The target is a protein-tyrosine-phosphatase from oysters (Ostreidae).

Target sequence: MTWLTRRQCENYQRMDVDEILPGVFISGCSPAADKEILQRLQITHIVNMASLFGNKFPENFSYLKIEIEDSEDEEIKKHFYGVFKFVENTLTLGGRVLIHCNAGVSRAGTMVTAYVMKSKGMNLKDALKFVRSRRKNNPVTPNDGFLRELKKFERQLISVKVIK

Starting nanobody, numbered sequentially along the chain: QVQLQESGGGLVQPGGSLRLSCAASGFTFSNSWMSWVRQAPGEGREWVSTINGGSGRTYYADSVEGRFTIARDNVKNTLYLLMDSLKSDDTAVYYCARGDYDPNYGYTVYWGQGTQVTVSS

The two are predicted to dock like this:
Amino acid sequence: MTWLTRRQCENYQRMDVDEILPGVFISGCSPAADKEILQRLQITHIVNMASLFGNKFPENFSYLKIEIEDSEDEEIKKHFYGVFKFVENTLTLGGRVLIHCNAGVSRAGTMVTAYVMKSKGMNLKDALKFVRSRRKNNPVTPNDGFLRELKKFERQLISVKVIK
Amino acid sequence: QVQLQESGGGLVQPGGSLRLSCAASGFTFSNSWMSWVRQAPGEGREWVSTINGGSGRTYYADSVEGRFTIARDNVKNTLYLLMDSLKSDDTAVYYCARGDYDPNYGYTVYWGQGTQVTVSS
């Protein structure tokens, strides 16, 4: 943590990036627009969930763009397994992945929570608590539609015995 | 089609050195992220080292840092792993690997067939 630096995109707070699991980071748009912060965190892969926010450094990072709005009508769960595969294969190759949206609280927060549920075998309540413990200054807050999607995902994980 | 072929494995005494090579074809090598991953008998795969295609920045697992060096030759489309100060714990099959999008399977790891490294203790 000794070399982390702040950069801001638009007027967001400094250090709006958190590591939730080893090699898995969440942020708002400001760190995603700051090549020096991304390189100091040794990010190699980026999941960009901010539909109007471009992939800023395609020569430096490998991107997965998810075209999704922060809207209760969005079917975010259909993107879970594609993102999980991107994350898991990145980690297998020694990479480090950033998952971001604009504020890092709803779209990216839902995705990271879902990943914690699957990868750690946590129910939704415990996964949200876990993610929030690692991202305190801008706590993950899925919109109500995303929360319903996470509850559907929880039932799926229980049915295949990932969660008790 | 992506093709990765490792070579240079063998039997070596502890403290010895080896150089692994991975010949690559079927993609633009000079801009690619390339990795070495190893698998010991009865264990899962363990990441060893990665090199960034554009910048040439290198990354190492803690278990090999200071002993192994990853390098690439963009003219020959070849990835290397120089292994020094080998220990019995380094015994494994070593794979050359690349993550990329596949139109049928999404983000996928492409693997070579592997080359055996055995460090006799």

Every structure described here, like every gain, loss or lack of change, is a computational estimate rather than a measurement.

The first variant combines Arg57Lys in CDR2 with Arg98Lys in CDR3 and is predicted to be strongly deleterious relative to the starting nanobody, the initial reference. Arg57 hydrogen-bonds to the backbone of target Gln39, while Arg98 only grazes target Leu93. With both lysines, the model cannot place the nanobody reliably. Keeping the positive charge appears insufficient, although either substitution could be responsible.

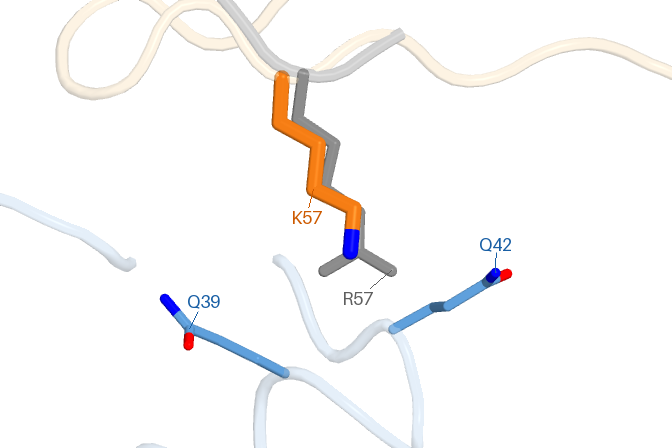
Arg57Lys near target Gln39 and Gln42, with the old side chain in gray, the new one in orange and target residues in blue. In every panel, a dashed line is a polar contact in that particular model; the text follows the consensus of the predictions, so the two can differ.

Trp33Ser in CDR1, together with Thr50Val in CDR2, is computed to be highly unfavorable. In the reference, Trp33 rests against target Thr44 and Thr50 hydrogen-bonds to the backbone of target Leu93; the variant has no dependable binding mode. Serine removes most of the packing surface and valine replaces a hydroxyl with a methyl, so either loss could matter.

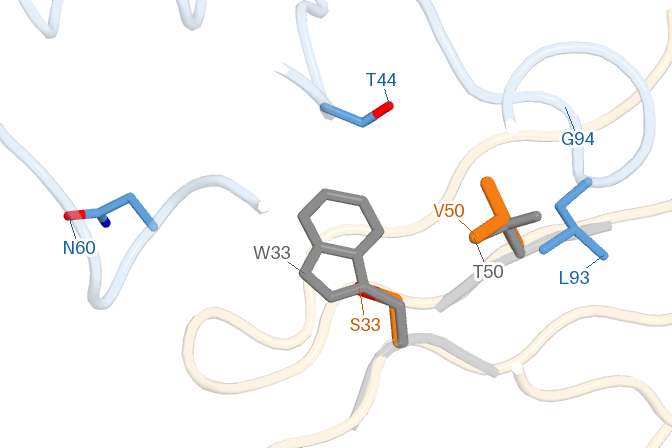
Trp33Ser and Thr50Val laid onto the reference pose, with target Thr44, Asn60, Leu93 and Gly94.

Gly54Ser in CDR2 is predicted to be neutral, and the reference is unchanged. Glycine makes no persistent contact, whereas serine lies against target Glu59 and hydrogen-bonds to its backbone. Meanwhile, binder Tyr101 loses its packing against target Leu64 and Phe86, which may cancel the local gain.

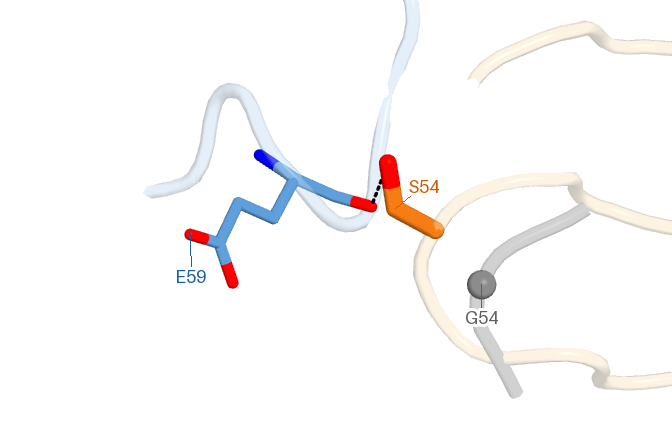
Gly54Ser beside target Glu59.

With Trp33Leu and the CDR3 substitution Val109Ile, the nanobody is more likely to bind, by the model. Leucine preserves the contact with target Thr44, so that contact does not require an aromatic ring. Isoleucine keeps valine's packing against target Asn89 and Leu93 and, being one carbon larger, also reaches Thr92. Fuller coverage of this helix is a plausible explanation, though the substitutions are not separated here. Both enter the reference.

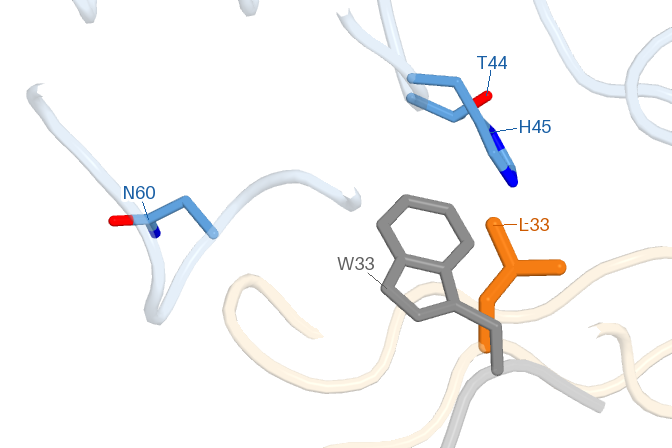
Trp33Leu with target Thr44, His45 and Asn60.

Pairing Thr50Leu with Tyr107Glu in CDR3 is expected to hurt severely. Tyr107 packs against target His45, Phe86 and Asn89, hydrogen-bonds to His45 and makes a backbone hydrogen bond with Asn89. Glutamate replaces its ring with a charge, while leucine lacks the hydroxyl that Thr50 offers to target Leu93. No convincing complex emerges, possibly because of both changes.

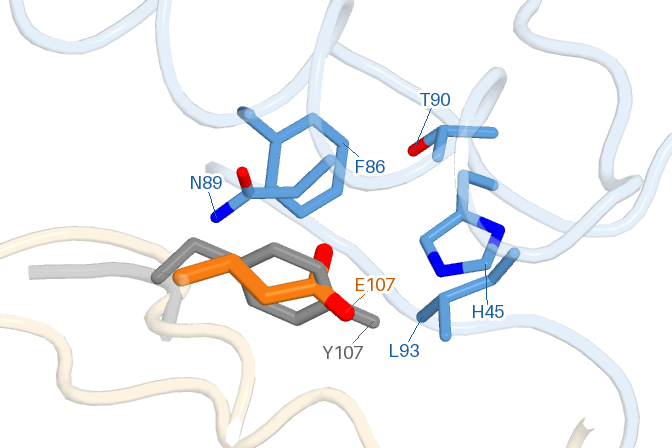
Tyr107Glu among target His45, Phe86, Asn89, Thr90 and Leu93.

Leu33Asp with Ile109Glu makes binding much less likely, by the model. The original side chains cover target Thr44 and the helical patch of Asn89, Thr92 and Leu93, respectively, and the variant finds no reliable orientation. Carboxylates are costly to remove from water, and these uncharged surfaces probably offer little compensation.

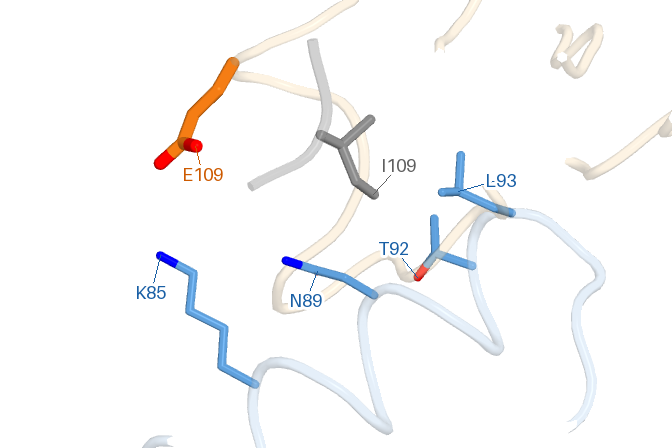
Ile109Glu laid onto the reference pose, with target Lys85, Asn89, Thr92 and Leu93.

Met34Ile in CDR1 and Arg57Thr are together predicted to be beneficial, and both are carried forward. Neither methionine nor isoleucine at position 34 makes a lasting contact with the target. Arg57 only brushes target Gln39 in the outgoing reference, and threonine has no steady partner. The contacts do not explain the gain.

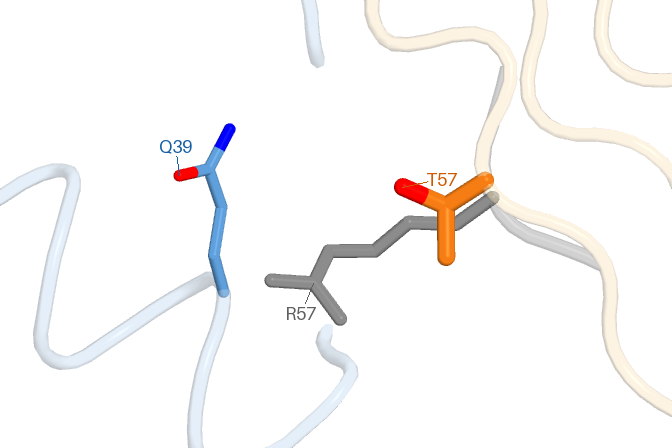
Arg57Thr near target Gln39.

Thr108Asp in CDR3 is computed to be strongly unfavorable. Threonine makes only glancing contact with target Lys85 and Asn89, whereas aspartate forms a salt bridge with Lys85. However, the neighboring binder residue Tyr107 loses its packing against target His45. The ion pair may fail to repay the cost of desolvating its charges or adjusting the loop.

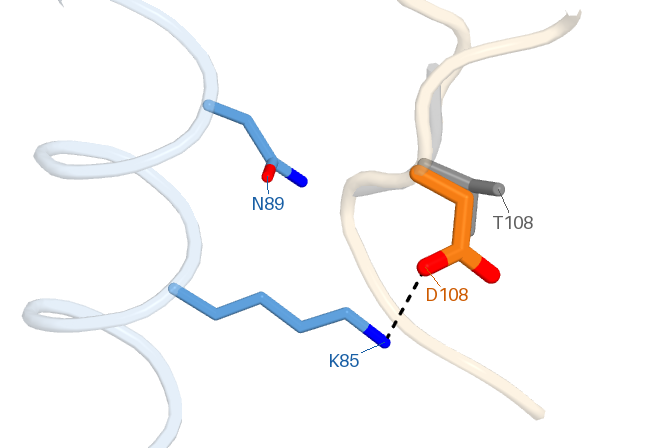
Thr108Asp beside target Lys85 and Asn89.

A variant carrying Gly54Ser and the CDR3 substitution Tyr101Pro is far less likely to bind, by the model. In the reference, Tyr101 lies against target Phe86 and hydrogen-bonds to the backbone of target Tyr63. Proline does neither, and the backbone hydrogen bond between binder Tyr105 and target Lys85 also disappears. Ser54 merely skims target Glu59, as glycine does, and Asn60. Since Gly54Ser alone is neutral in the starting design, proline is the likelier cause, removing a ring and constraining the loop.

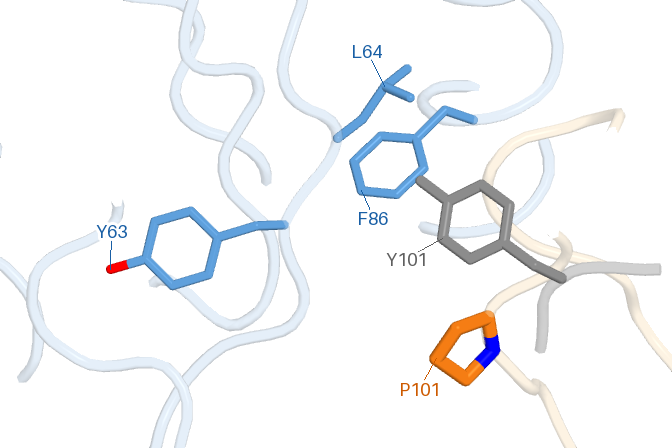
Tyr101Pro with target Tyr63, Leu64 and Phe86.

Combining Gly54Ser with Ile109Val is expected to hurt. Position 54 stays in marginal contact with target Glu59, while valine retains target Asn89 and Leu93 but no longer packs against Thr92. This suggests that the extra reach of isoleucine is useful, although a contribution from serine cannot be excluded.

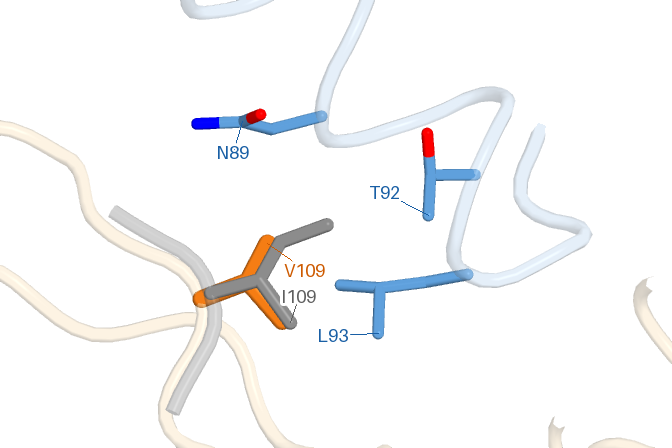
Ile109Val against target Asn89, Thr92 and Leu93.

The single substitution Ser35Glu in CDR1 is predicted to be highly deleterious. Serine sits against target Leu93 and hydrogen-bonds to its backbone at the end of the helix. With glutamate, the nanobody's placement becomes uncertain. A longer, charged side chain probably fits poorly here, and a carboxylate cannot donate a hydrogen bond as a hydroxyl can.

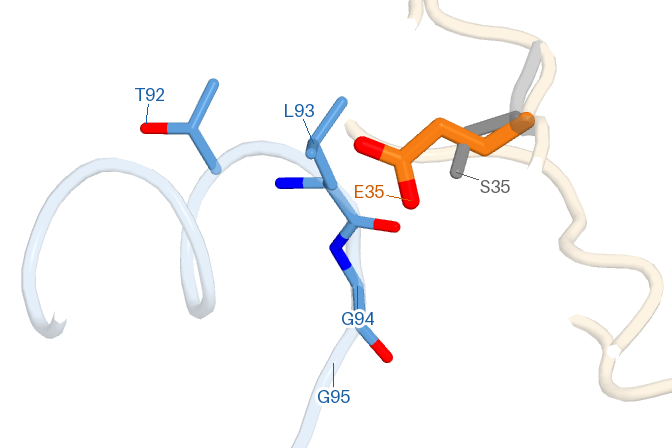
Ser35Glu laid onto the reference pose, with target Thr92, Leu93, Gly94 and Gly95.

Asn52Gln in CDR2 is computed to be favorable, and this variant becomes the reference. Asparagine scarcely reaches target Asn60, whereas glutamine packs against target Thr44. The added methylene appears to bring the side chain onto a surface that binder Leu33 also uses, while preserving the neutral amide.

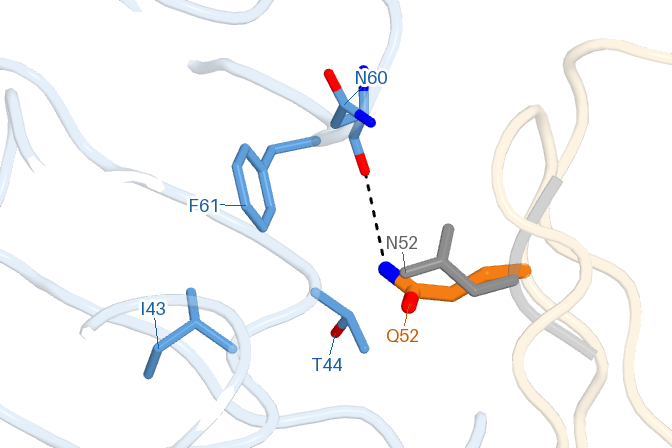
Asn52Gln with target Ile43, Thr44, Asn60 and Phe61.

By the model, Ile109Ser leaves the nanobody much less likely to bind. Isoleucine spans target Asn89, Thr92 and Leu93, and with serine no well-defined complex is obtained. A small polar side chain presumably cannot replace the hydrocarbon that covers this face of the helix.

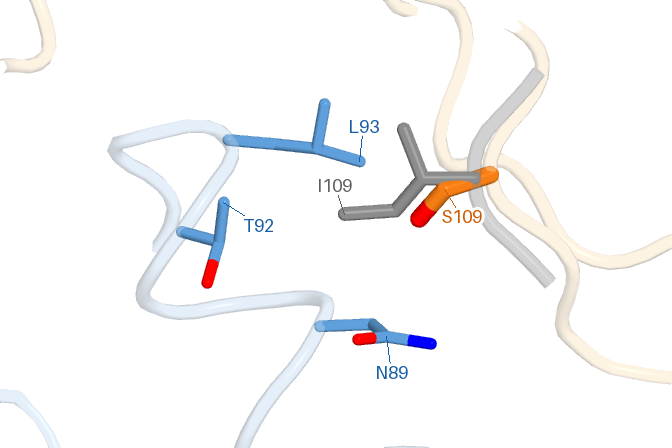
Ile109Ser laid onto the reference pose, with target Asn89, Thr92 and Leu93.

Thr108Asp and Ile109Val together are predicted to be strongly deleterious. Aspartate again turns a marginal contact with target Lys85 into a salt bridge, and valine again gives up target Thr92. This time no loss of packing is seen at binder Tyr107, so that loss is unlikely to be the whole explanation for the poor showing of Asp108.

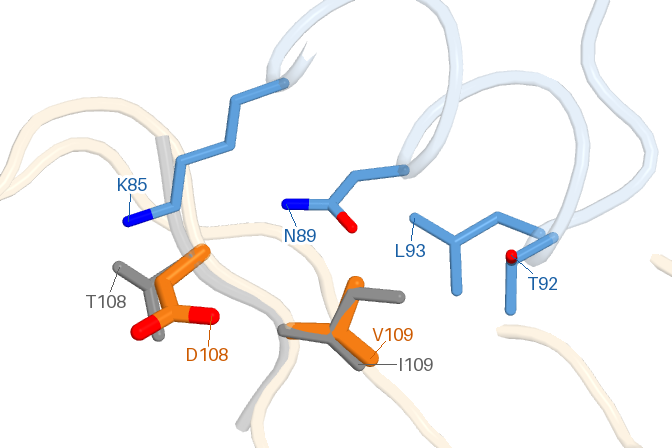
Thr108Asp and Ile109Val with target Lys85, Asn89, Thr92 and Leu93.

Gln52Asn with Ile109Val, which restores the starting residue at both positions, is expected to hurt greatly. Asparagine keeps only a faint contact with target Thr44, and valine falls short of target Thr92. Each side chain is just one carbon smaller, suggesting that close fit matters even when chemical character is conserved.

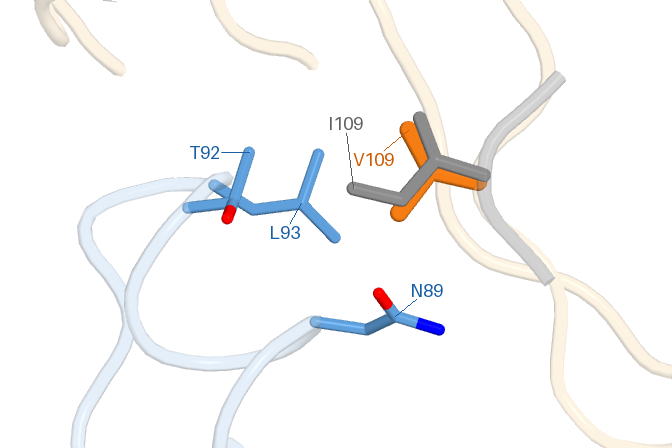
Ile109Val beside target Asn89, Thr92 and Leu93.

On its own, Tyr107Asp is computed to be very unfavorable. Tyrosine engages target His45, Phe86 and Asn89, while the aspartate variant cannot be positioned with confidence. A short, charged side chain probably cannot bridge the strand and helix that the ring contacts. The earlier Tyr107Glu result fits this reading.

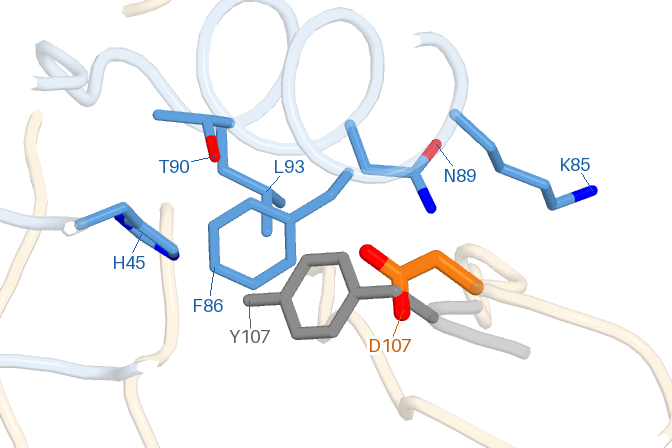
Tyr107Asp among target His45, Lys85, Phe86, Asn89, Thr90 and Leu93.

For Pro103Val with Tyr107Asn, both in CDR3, the predicted effect is severely deleterious. Position 103 has no stable target contact before or after. Asn107 retains packing against target Phe86 and the backbone hydrogen bond with target Asn89, but loses the interactions with target His45. Binder Tyr105 also loses its backbone hydrogen bond to target Lys85. A neutral amide thus seems an incomplete replacement for the ring, though removing the proline may also alter the loop.

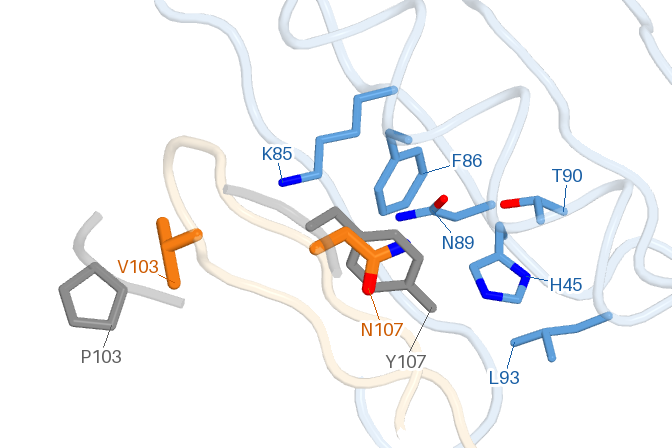
Pro103Val and Tyr107Asn with target His45, Lys85, Phe86, Asn89, Thr90 and Leu93.

The best design is the reference carrying Trp33Leu, Met34Ile, Asn52Gln, Arg57Thr and Val109Ile. By the model, it is far more likely to bind than the starting nanobody, and its interface is predicted with confidence.

Final sequence: QVQLQESGGGLVQPGGSLRLSCAASGFTFSNSLISWVRQAPGEGREWVSTIQGGSGTTYYADSVEGRFTIARDNVKNTLYLLMDSLKSDDTAVYYCARGDYDPNYGYTIYWGQGTQVTVSS

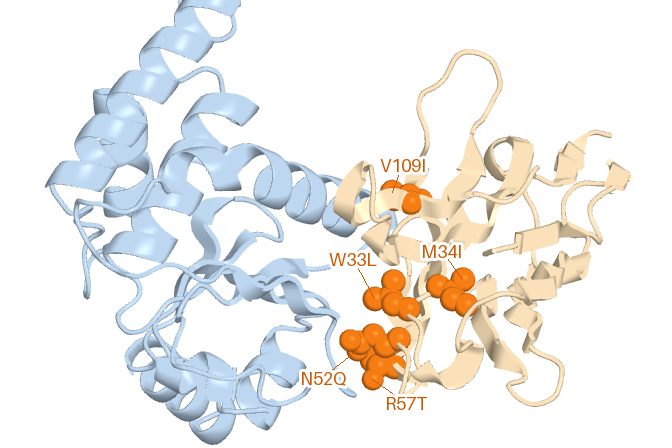
The final complex, with the target in pale blue, the binder in pale orange and the side chains that differ from the start as orange spheres.

The predictions favor a binder that covers the target helix from Lys85 to Leu93 with closely fitting, uncharged side chains. In CDR3, this means tyrosine at 107 to join target His45, Phe86 and Asn89, and isoleucine at 109 to span target Asn89, Thr92 and Leu93. Binder Tyr101 adds packing against target Phe86, the backbone of binder Tyr105 bonds to target Lys85, and framework Trp111 lies against target Thr92.

At the end of the helix, the backbone of target Leu93 hydrogen-bonds with binder Ser35, Trp47 and Thr50, which argues for keeping that tryptophan and the small hydroxyl-bearing residues. Around target Thr44, the favored design has leucine at 33 and glutamine at 52, with binder Tyr59 against nearby target Gln42. Binder Ile34 and Thr57 are favored as a pair, without an evident role in contact.

The predictions weigh against shortening the side chains at binder positions 52 and 109, removing the rings at 101 and 107, and introducing acidic residues into this interface, even at 108, where a salt bridge can form.